# Shaping a nanobody against a muconolactone isomerase domain protein

The target, a muconolactone isomerase domain-containing protein from Anaerolineae, has this sequence: MKFLASNQMKQAPTAEVMALFPAEQARVAELMAQGVLEKLYVAADYSKAWLVFQAESEEIARQAVESLPLHKFLQVELTPLAEMN

The binder, a nanobody (VHH), starts as: DVQLVESGGGSVQAGGSLRLSCAASGKTFSIDLMGWFRQAPGKEREGVAAGLRKVDRKYYADSVKGRFTVSLDNAENTVYLQMNSLKPEDTALYYCAAFKLYPSLDDIGEPGDYWGQGTQVTVSS

Structure prediction before any mutation:
């Protein structure tokens, strides 16, 4: 099944957020290599991101989203995606 | 593939000012964020200030807000750090950094971050 994770910053950017960028990039690349993260879309102002996950359940998708270092600074909504052809 | 060259470090008395510059060269089109980190002896490296290249969004450490200003010149692929009201606590090795924040499948295997060699800033009492 596919899940859309909609991410938005909870607060203004800080040095704590900035220090996590290298770890965030590494985890994103790892999830992509595993086939767990299929797509990443970013708003032009970089304030929001949308991730498409391939997971067997919403719980597994949520675990993948929560494994991202920046997760604690983001408001995240998961939406199961219908199969479209 | 991306090289960063810092300049502008040095020694100054407390209350003084310095301006750091960092020029990026190479395949810079993929870089989303440029900024500055610093490391004092015996301490962990910390983020100081950074800016997004494509929109006016900037990040600052609480300890430097109101005193430091980051700015970007995208035509020259250059990031600046204007440091005013310097304190002895600002003494550190300052590193320029550049980041590809949002990799795609086409970017797998490429570095997501790039670092300069650092420039020393020393603030005396």
């Amino acid at each position: 099944m596919k899940f859309l994770a909609s991410n938005q910053m909870k607060q203004a950017p800080t040095a704590e957020v900035m220090a996590l960028f290298p770890a965030e990039q590494a985890r994103v690349a790892e999830l992509m290599a595993q086939g767990v993260l299929e797509k990443l879309y970013v708003a032009a102002d970089y304030s929001k991101a949308w991730l498409v996950f391939q997971a067997e359940s919403e719980e597994i998708a949520r675990q993948a989203v929560e494994s991202l270092p920046l997760h604690k600074f983001l408001q995240v909504e998961l939406t199961p995606l219908a199969e479209m052809n | 593939d991306v090289q960063l060259v810092e300049s502008g470090g040095g020694s100054v008395q407390a209350g003084g000012s310095l301006r750091l510059s960092c020029a990026a060269s190479g395949k810079t089109f993929s870089i989303d964020l440029m900024g500055w980190f610093r490391q004092a002896p015996g301490k962990e490296r910390e983020g100081v200030a950074a800016g997004l290249r494509k929109v006016d969004r900037k990040y600052y450490a609480d300890s430097v807000k109101g005193r430091f200003t980051v700015s970007l010149d995208n035509a020259e692929n250059t990031v600046y750090l204007q440091m005013n009201s310097l304190k002895p606590e600002d003494t550190a090795l300052y590193y320029c950094a550049a980041f590809k924040l949002y990799p795609s499948l086409d970017d797998i295997g490429e570095p997501g971050d790039y670092w300069g060699q650092g420039t020393q800033v020393t603030v005396s009492s």

The site spans the target's helical residues from Ala15 to Ala33, strand residues from Glu38 to Val42, and loop residues including Pro13, Thr14, Asp45 and Tyr46. Numbering runs sequentially along each chain and follows no antibody scheme.

Every structure and effect here is computed, with outcomes drawn from comparing predicted interfaces, and nothing is measured. Each candidate makes substitutions in the baseline, the best binder so far. The first baseline is the starting design, which has no reliable position on the target.

## Around CDR2

Does the binder bind better with alanine 50 to tryptophan and leucine 52 to lysine, both in CDR2 and neither with known contacts? No, it is predicted to bind worse. The added bulk and charge leave its placement uncertain, so the comparison is tentative and no contact explains it.

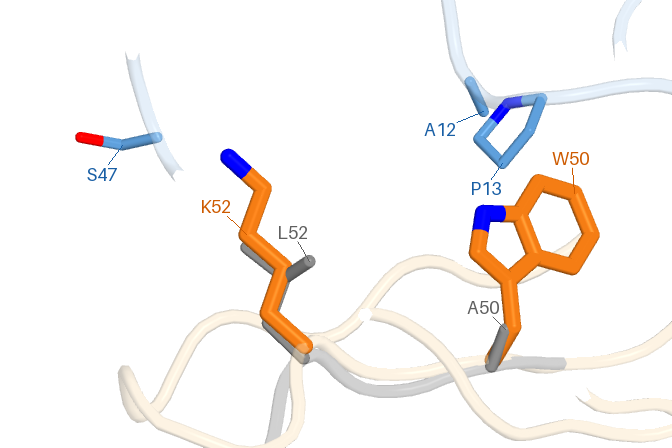
Leucine 52 to lysine and alanine 50 to tryptophan near the target's Ala12, Pro13 and Ser47, with the old binder laid onto the new pose, old side chains gray, new ones orange and target residues blue. Here and below, any dashes link polar atoms that lie close in one sampled model; the description keeps to bonds found in a majority of the models.

Is affinity likely to rise or fall with leucine 52 to arginine and lysine 54 to valine, again at CDR2 positions without known contacts? It is predicted to fall. Moving the positive charge along the loop yields no dependable pose either, and the same doubt applies.

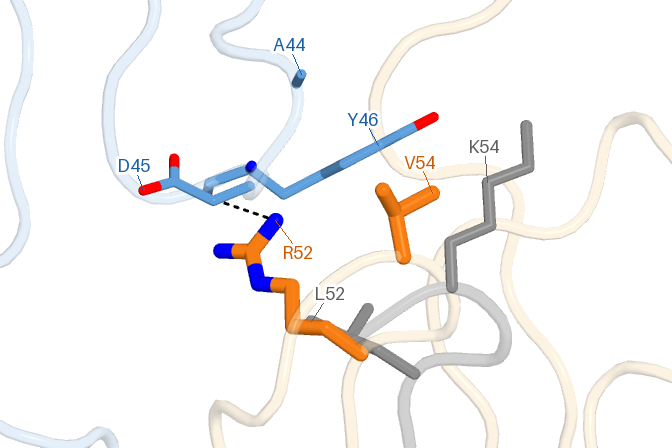
Leucine 52 to arginine and lysine 54 to valine, with the target's Ala44, Asp45 and Tyr46.

If we introduce tyrosine 59 to methionine in CDR2 and aspartate 113 to asparagine in CDR3, where contacts are also unknown, does binding go down? No, predicted binding goes up, and this becomes the baseline. A definite pose appears, with Met59 against the target's Pro13, Met18 and Phe21, and Asn113 hydrogen bonding to its Gln25 through both backbone and side chain. A flexible nonpolar chain and a neutral amide plausibly suit these spots, though their effects cannot be separated.

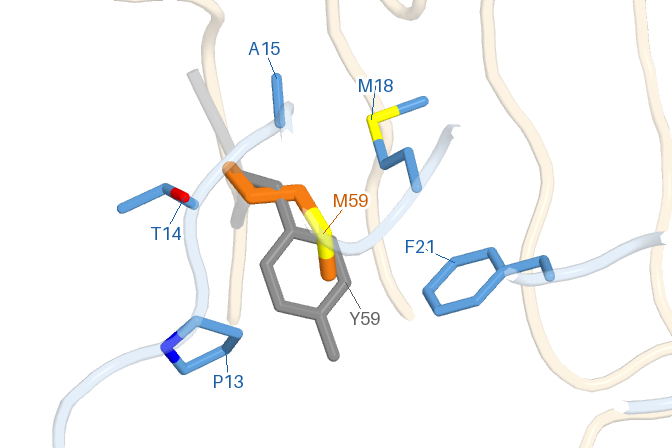
Tyrosine 59 to methionine, with the target's Pro13, Thr14, Ala15, Met18 and Phe21.

## The helical face and the Tyr46 loop

In CDR3, Leu105 rests on the target's Met32, and the Gly112 backbone hydrogen bonds to its Gln25. Do leucine 105 to methionine and glycine 112 to histidine do anything to binding? Yes, they strengthen it in the prediction, and both are kept. Met105 stays on Met32, while His112 retains the bond and adds packing on Gln25. The binder's Phe37 and Leu101 also reach the target's Ala19 and Tyr46, which may help offset the loss of Asn113's backbone bond.

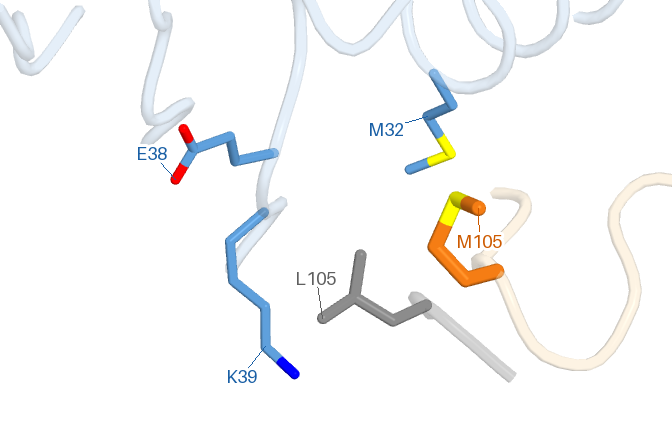
Leucine 105 to methionine, with the target's Met32, Glu38 and Lys39.

Leu33 in CDR1 touches the target's Phe21, and the binder's Met59 now lies on Thr14, Ala15 and Met18. Would leucine 33 to methionine and methionine 59 to asparagine make a poorer binder? Yes, a far poorer one is predicted, with no trustworthy pose. A short polar amide may be ill suited to that largely nonpolar patch, although position 33 could share the blame.

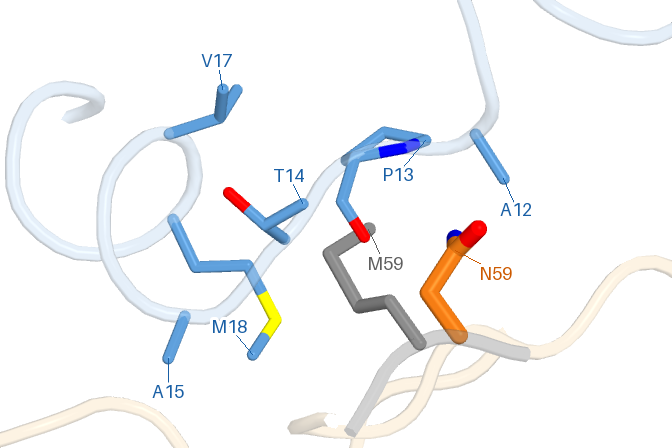
Methionine 59 to asparagine, with target residues including Pro13, Thr14, Ala15 and Met18.

The binder's Leu52 contacts the target's Tyr46, and Tyr102 in CDR3 covers the target's Leu40, Val42 and Tyr46. Are leucine 52 to isoleucine and tyrosine 102 to leucine deleterious? No, they are predicted to be about neutral, and the baseline stands. Ile52 keeps Tyr46, and Leu102 keeps Val42 and Tyr46. The binder's Leu33 and Met59 lose some packing, but the nonpolar replacements seem to serve adequately.

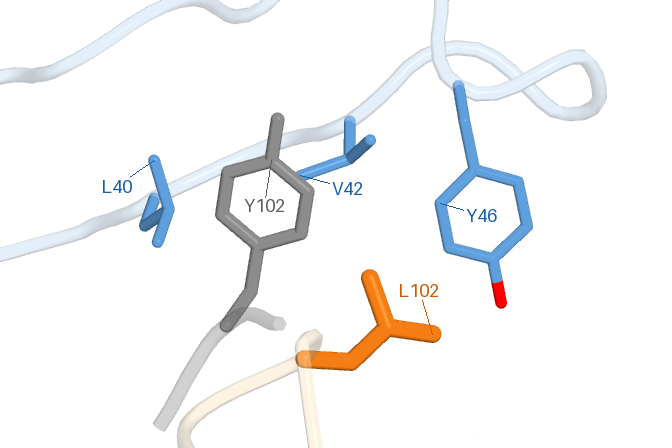
Tyrosine 102 to leucine, with the target's Leu40, Val42 and Tyr46.

Does the binder do better with leucine 52 to isoleucine and proline 103 to valine, where the old residues touch the target's Tyr46 and Val28 respectively? No, predicted binding is about the same, and neither is kept. Each replacement meets the same partner as before, and the binder's Leu33 leaves the target's Phe21, so there seems little to gain.

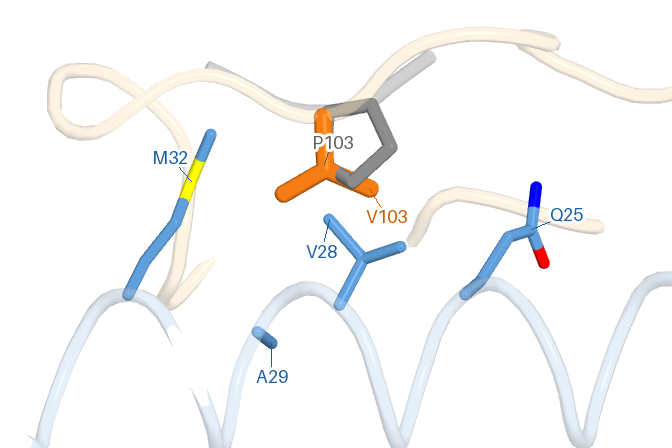
Proline 103 to valine, with the target's Gln25, Val28, Ala29 and Met32.

The binder's Ser104 only grazes the target's Met32, while Asn113 lies against its Pro22 and hydrogen bonds to Gln25. Is affinity gained or lost with serine 104 to glutamate and asparagine 113 to alanine? A large loss is expected. Glu104 stays marginal, Ala113 makes no lasting contact, and CDR2 loses interactions with the target's Tyr46. Removing the amide that bonds to Gln25 is a likely cause, though the new charge may also matter.

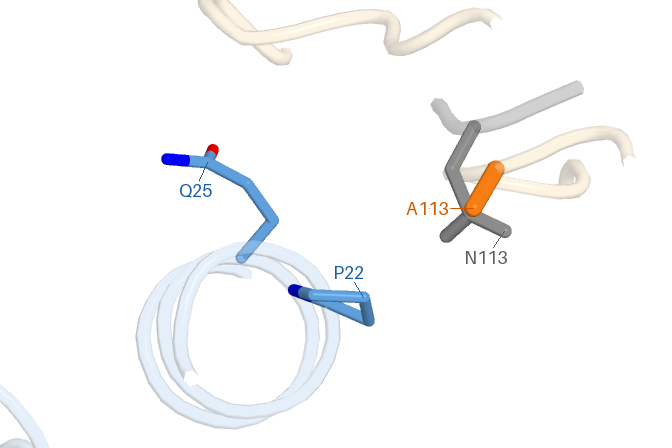
Asparagine 113 to alanine, with the target's Pro22 and Gln25.

Arg57 in CDR2 hydrogen bonds to the backbone of the target's Asp45 and Tyr46, and the binder's Pro103 sits on Val28. If we introduce arginine 57 to isoleucine and proline 103 to valine, does binding drop? No, it is predicted to rise, giving a new baseline. Ile57 hardly reaches the target, but Val103 spreads across its Gln25, Val28 and Ala29, and the binder's Leu33 and Val55 gain Met18 and Tyr46. Better packing may outweigh the hydrogen bonds lost at Arg57 and His112. Since Val103 brought no gain alongside Ile52, it cannot take sole credit.

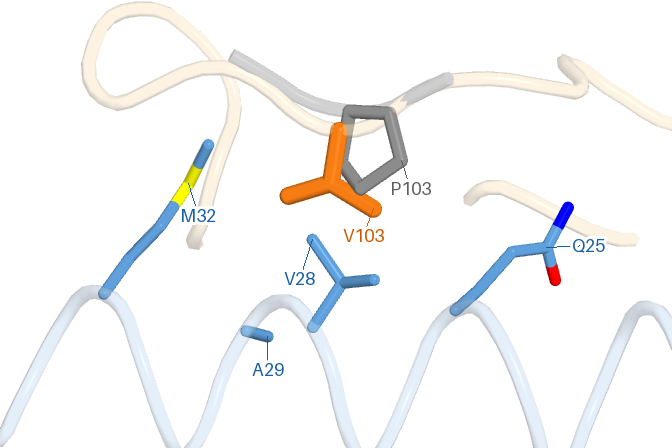
Proline 103 to valine, with the target's Gln25, Val28, Ala29 and Met32.

## The patch from Pro13 to Pro22

The binder's Ala50 touches the target's Met18, and Phe99 in CDR3 lies against its Phe21 and Pro22. Do alanine 50 to tyrosine and phenylalanine 99 to leucine affect binding at all? Yes, they weaken predicted binding sharply, and the pose becomes unreliable. Tyrosine may crowd Met18, while leucine offers no ring to lay against Phe21 and Pro22.

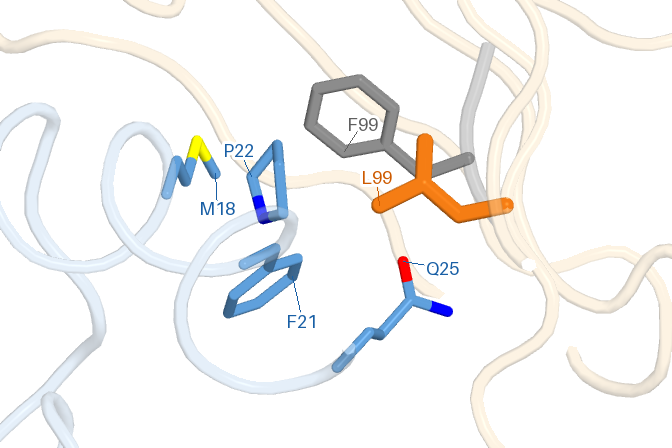
Phenylalanine 99 to leucine, with the target's Met18, Phe21, Pro22 and Gln25.

The binder's Met59 now contacts the target's Pro13 and Thr14, and Ile108 in CDR3 contacts Ala29. Would methionine 59 to arginine and isoleucine 108 to proline give a poorer binder? Yes, a much poorer one by prediction, again without a settled pose. Arginine may put charge where packing is needed, and proline may distort CDR3.

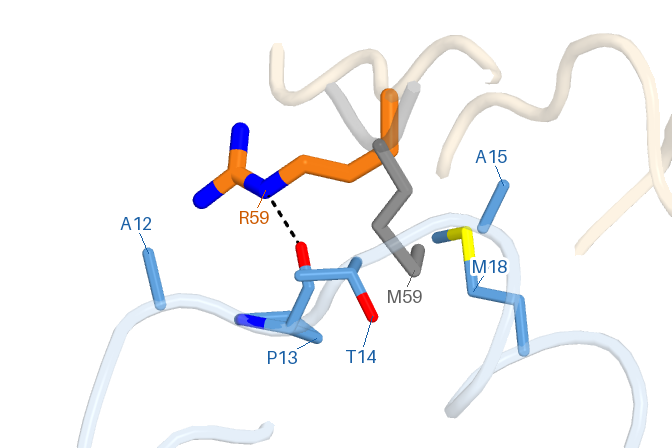
Methionine 59 to arginine, with the target's Ala12, Pro13, Thr14, Ala15 and Met18.

The binder's Phe99 still meets the target's Phe21 and Pro22, and Val103 its Gln25, Val28 and Ala29. Are phenylalanine 99 to tryptophan and valine 103 to leucine deleterious? Yes, the modelled effect is strongly deleterious. Trp99 trades Pro22 for Met18, Leu103 loses Ala29, and the binder's Tyr60 loses its backbone hydrogen bond with the target's Ala15. The larger side chains may push the binder out of a close fit.

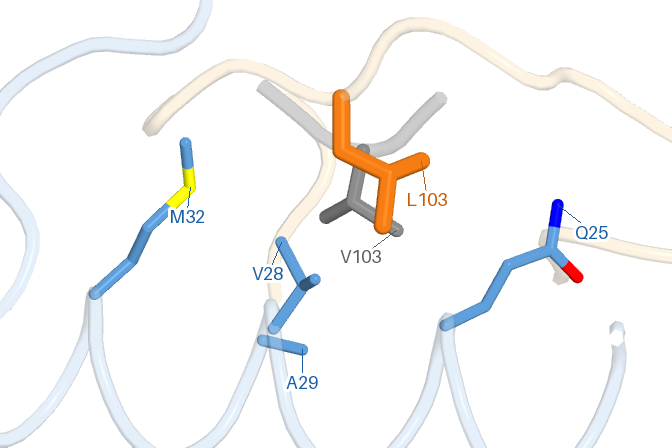
Valine 103 to leucine, with the target's Gln25, Val28, Ala29 and Met32.

Does binding improve with alanine 50 to glutamine and methionine 59 to valine, replacing the residues on the target's Met18 and on its Pro13 and Thr14? No, it is predicted to be far worse, and the placement turns uncertain. Like tryptophan and tyrosine, glutamine may be too large for position 50, while valine may lack methionine's reach.

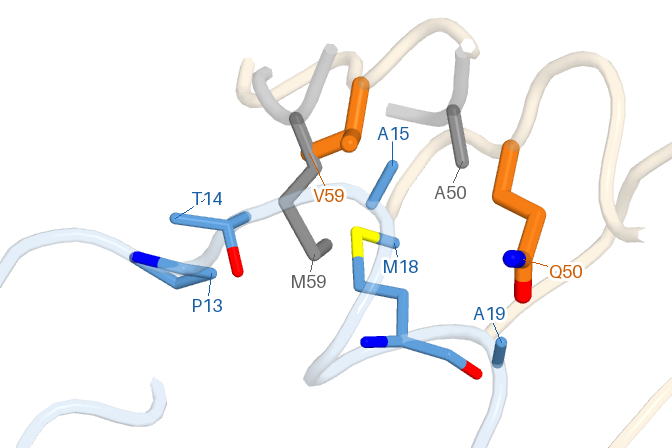
Methionine 59 to valine and alanine 50 to glutamine, with the target's Pro13, Thr14, Ala15, Met18 and Ala19.

The binder's Met59 remains on the target's Pro13 and Thr14, and Val103 on Gln25, Val28 and Ala29. Is affinity likely to be gained or lost with methionine 59 to tyrosine and valine 103 to proline, both starting residues? The prediction is a large loss. Pro103 gives up Gln25 and the binder's Asn113 leaves the target's Pro22, yet Tyr59 adds Met18 and Phe21. The contacts alone do not explain a drop this large.

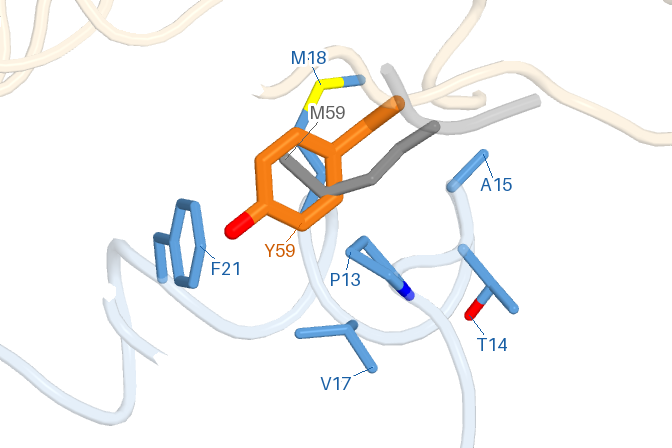
Methionine 59 to tyrosine, with target residues including Pro13, Thr14, Met18 and Phe21.

## CDR3 and the surface around Met32

The binder's Leu52 still touches the target's Tyr46, and Tyr102 its Leu40, Val42 and Tyr46. If we introduce leucine 52 to isoleucine and tyrosine 102 to leucine in this baseline, does binding go down? No, it goes up in the prediction, and both are carried forward.

Ile52 stays on Tyr46, but CDR3 rearranges. Leu102 moves onto the target's Val28, Ala29 and Met32 and makes a backbone hydrogen bond to Gln25. The binder's Val103 crosses to the target's Leu40, packing on it and pairing backbone to backbone, while the binder's Leu33 and Leu101 shed some contacts. This same pair was neutral before Ile57 and Val103 arrived, so its benefit depends on that background. Plausibly, valine permits the new pairing because it has the backbone NH that proline lacks.

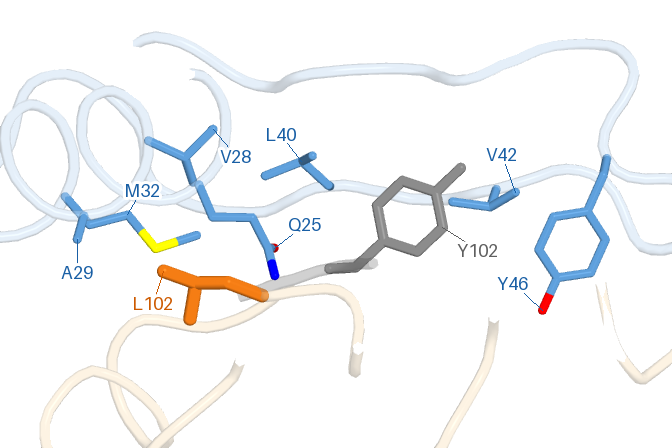
Tyrosine 102 to leucine, with the target's Gln25, Val28, Ala29, Met32, Leu40, Val42 and Tyr46.

The backbone of Lys100 in CDR3 hydrogen bonds to the target's Gln25, and the binder's Ser104 brushes its Met32 and Lys39. Do lysine 100 to arginine and serine 104 to threonine change binding? Yes, they are predicted to weaken it, so the baseline stays. Arg100 keeps the bond, Thr104 remains peripheral, and the binder's Ile108 gains the target's Ala29 and Ala33. However, the binder's Leu102 slips off Met32, which may account for the decline.

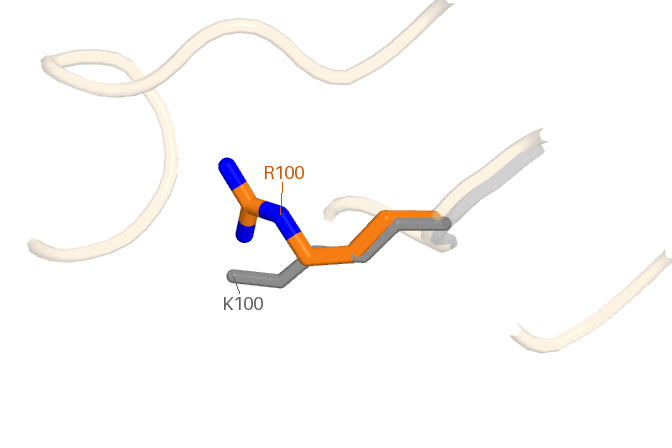
Lysine 100 to arginine, with no target residue close enough to be drawn.

The binder's Lys100 holds the target's Gln25 through its backbone, and Ile108 rests on Met32. Would lysine 100 to arginine and isoleucine 108 to methionine make a poorer binder? Yes, a poorer one is predicted. The bond persists and Met108 touches both Ala29 and Met32, so the contacts offer no explanation. Arg100 is common to both of these declines, but is never tested alone.

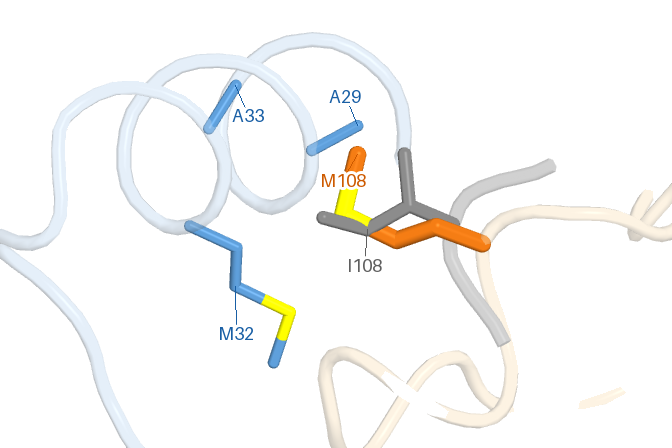
Isoleucine 108 to methionine, with the target's Ala29, Met32 and Ala33.

## The whole interface

The best design carries Ile52, Ile57, Met59, Leu102, Val103, Met105, His112 and Asn113. It has a confidently modelled interface and is predicted to bind far better than the start.

Its sequence is: DVQLVESGGGSVQAGGSLRLSCAASGKTFSIDLMGWFRQAPGKEREGVAAGIRKVDIKMYADSVKGRFTVSLDNAENTVYLQMNSLKPEDTALYYCAAFKLLVSMDDIGEPHNYWGQGTQVTVSS

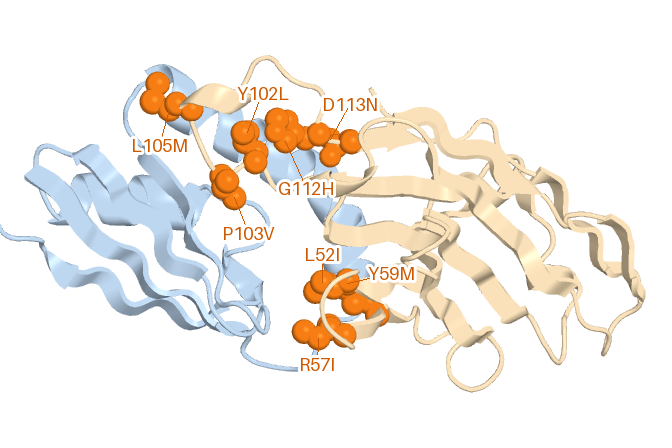
The final complex, with the target pale blue, the binder pale orange and side chains that differ from the start as orange spheres.

The predictions favor nonpolar coverage of the target's helical face. That means a small alanine at binder position 50 against Met18, framework Phe37 on Met18 and Ala19, Phe99 and Leu101 on Phe21, and Leu102, Met105 and Ile108 around Met32. Beside this face, they favor flexible Met59 on the target's Pro13 and Thr14, and aliphatic Ile52 and Val55 on its Tyr46, which also hydrogen bonds to the binder's Asp32.

The main polar anchor is the target's Gln25, held by the binder's Asn113 amide and the backbones of Lys100 and Leu102. The binder's Tyr60 and Val103 add backbone pairing with the target's Ala15 and Leu40.

The predictions argue against enlarging position 50, replacing Met59 or Phe99, and removing the amide at 113. They also disfavor positive charge at 52, arginine at 100, leucine or proline at 103, and proline at 108. Because substitutions always come in pairs, each warning is an inference, and a pair that is neutral in one background may help in another.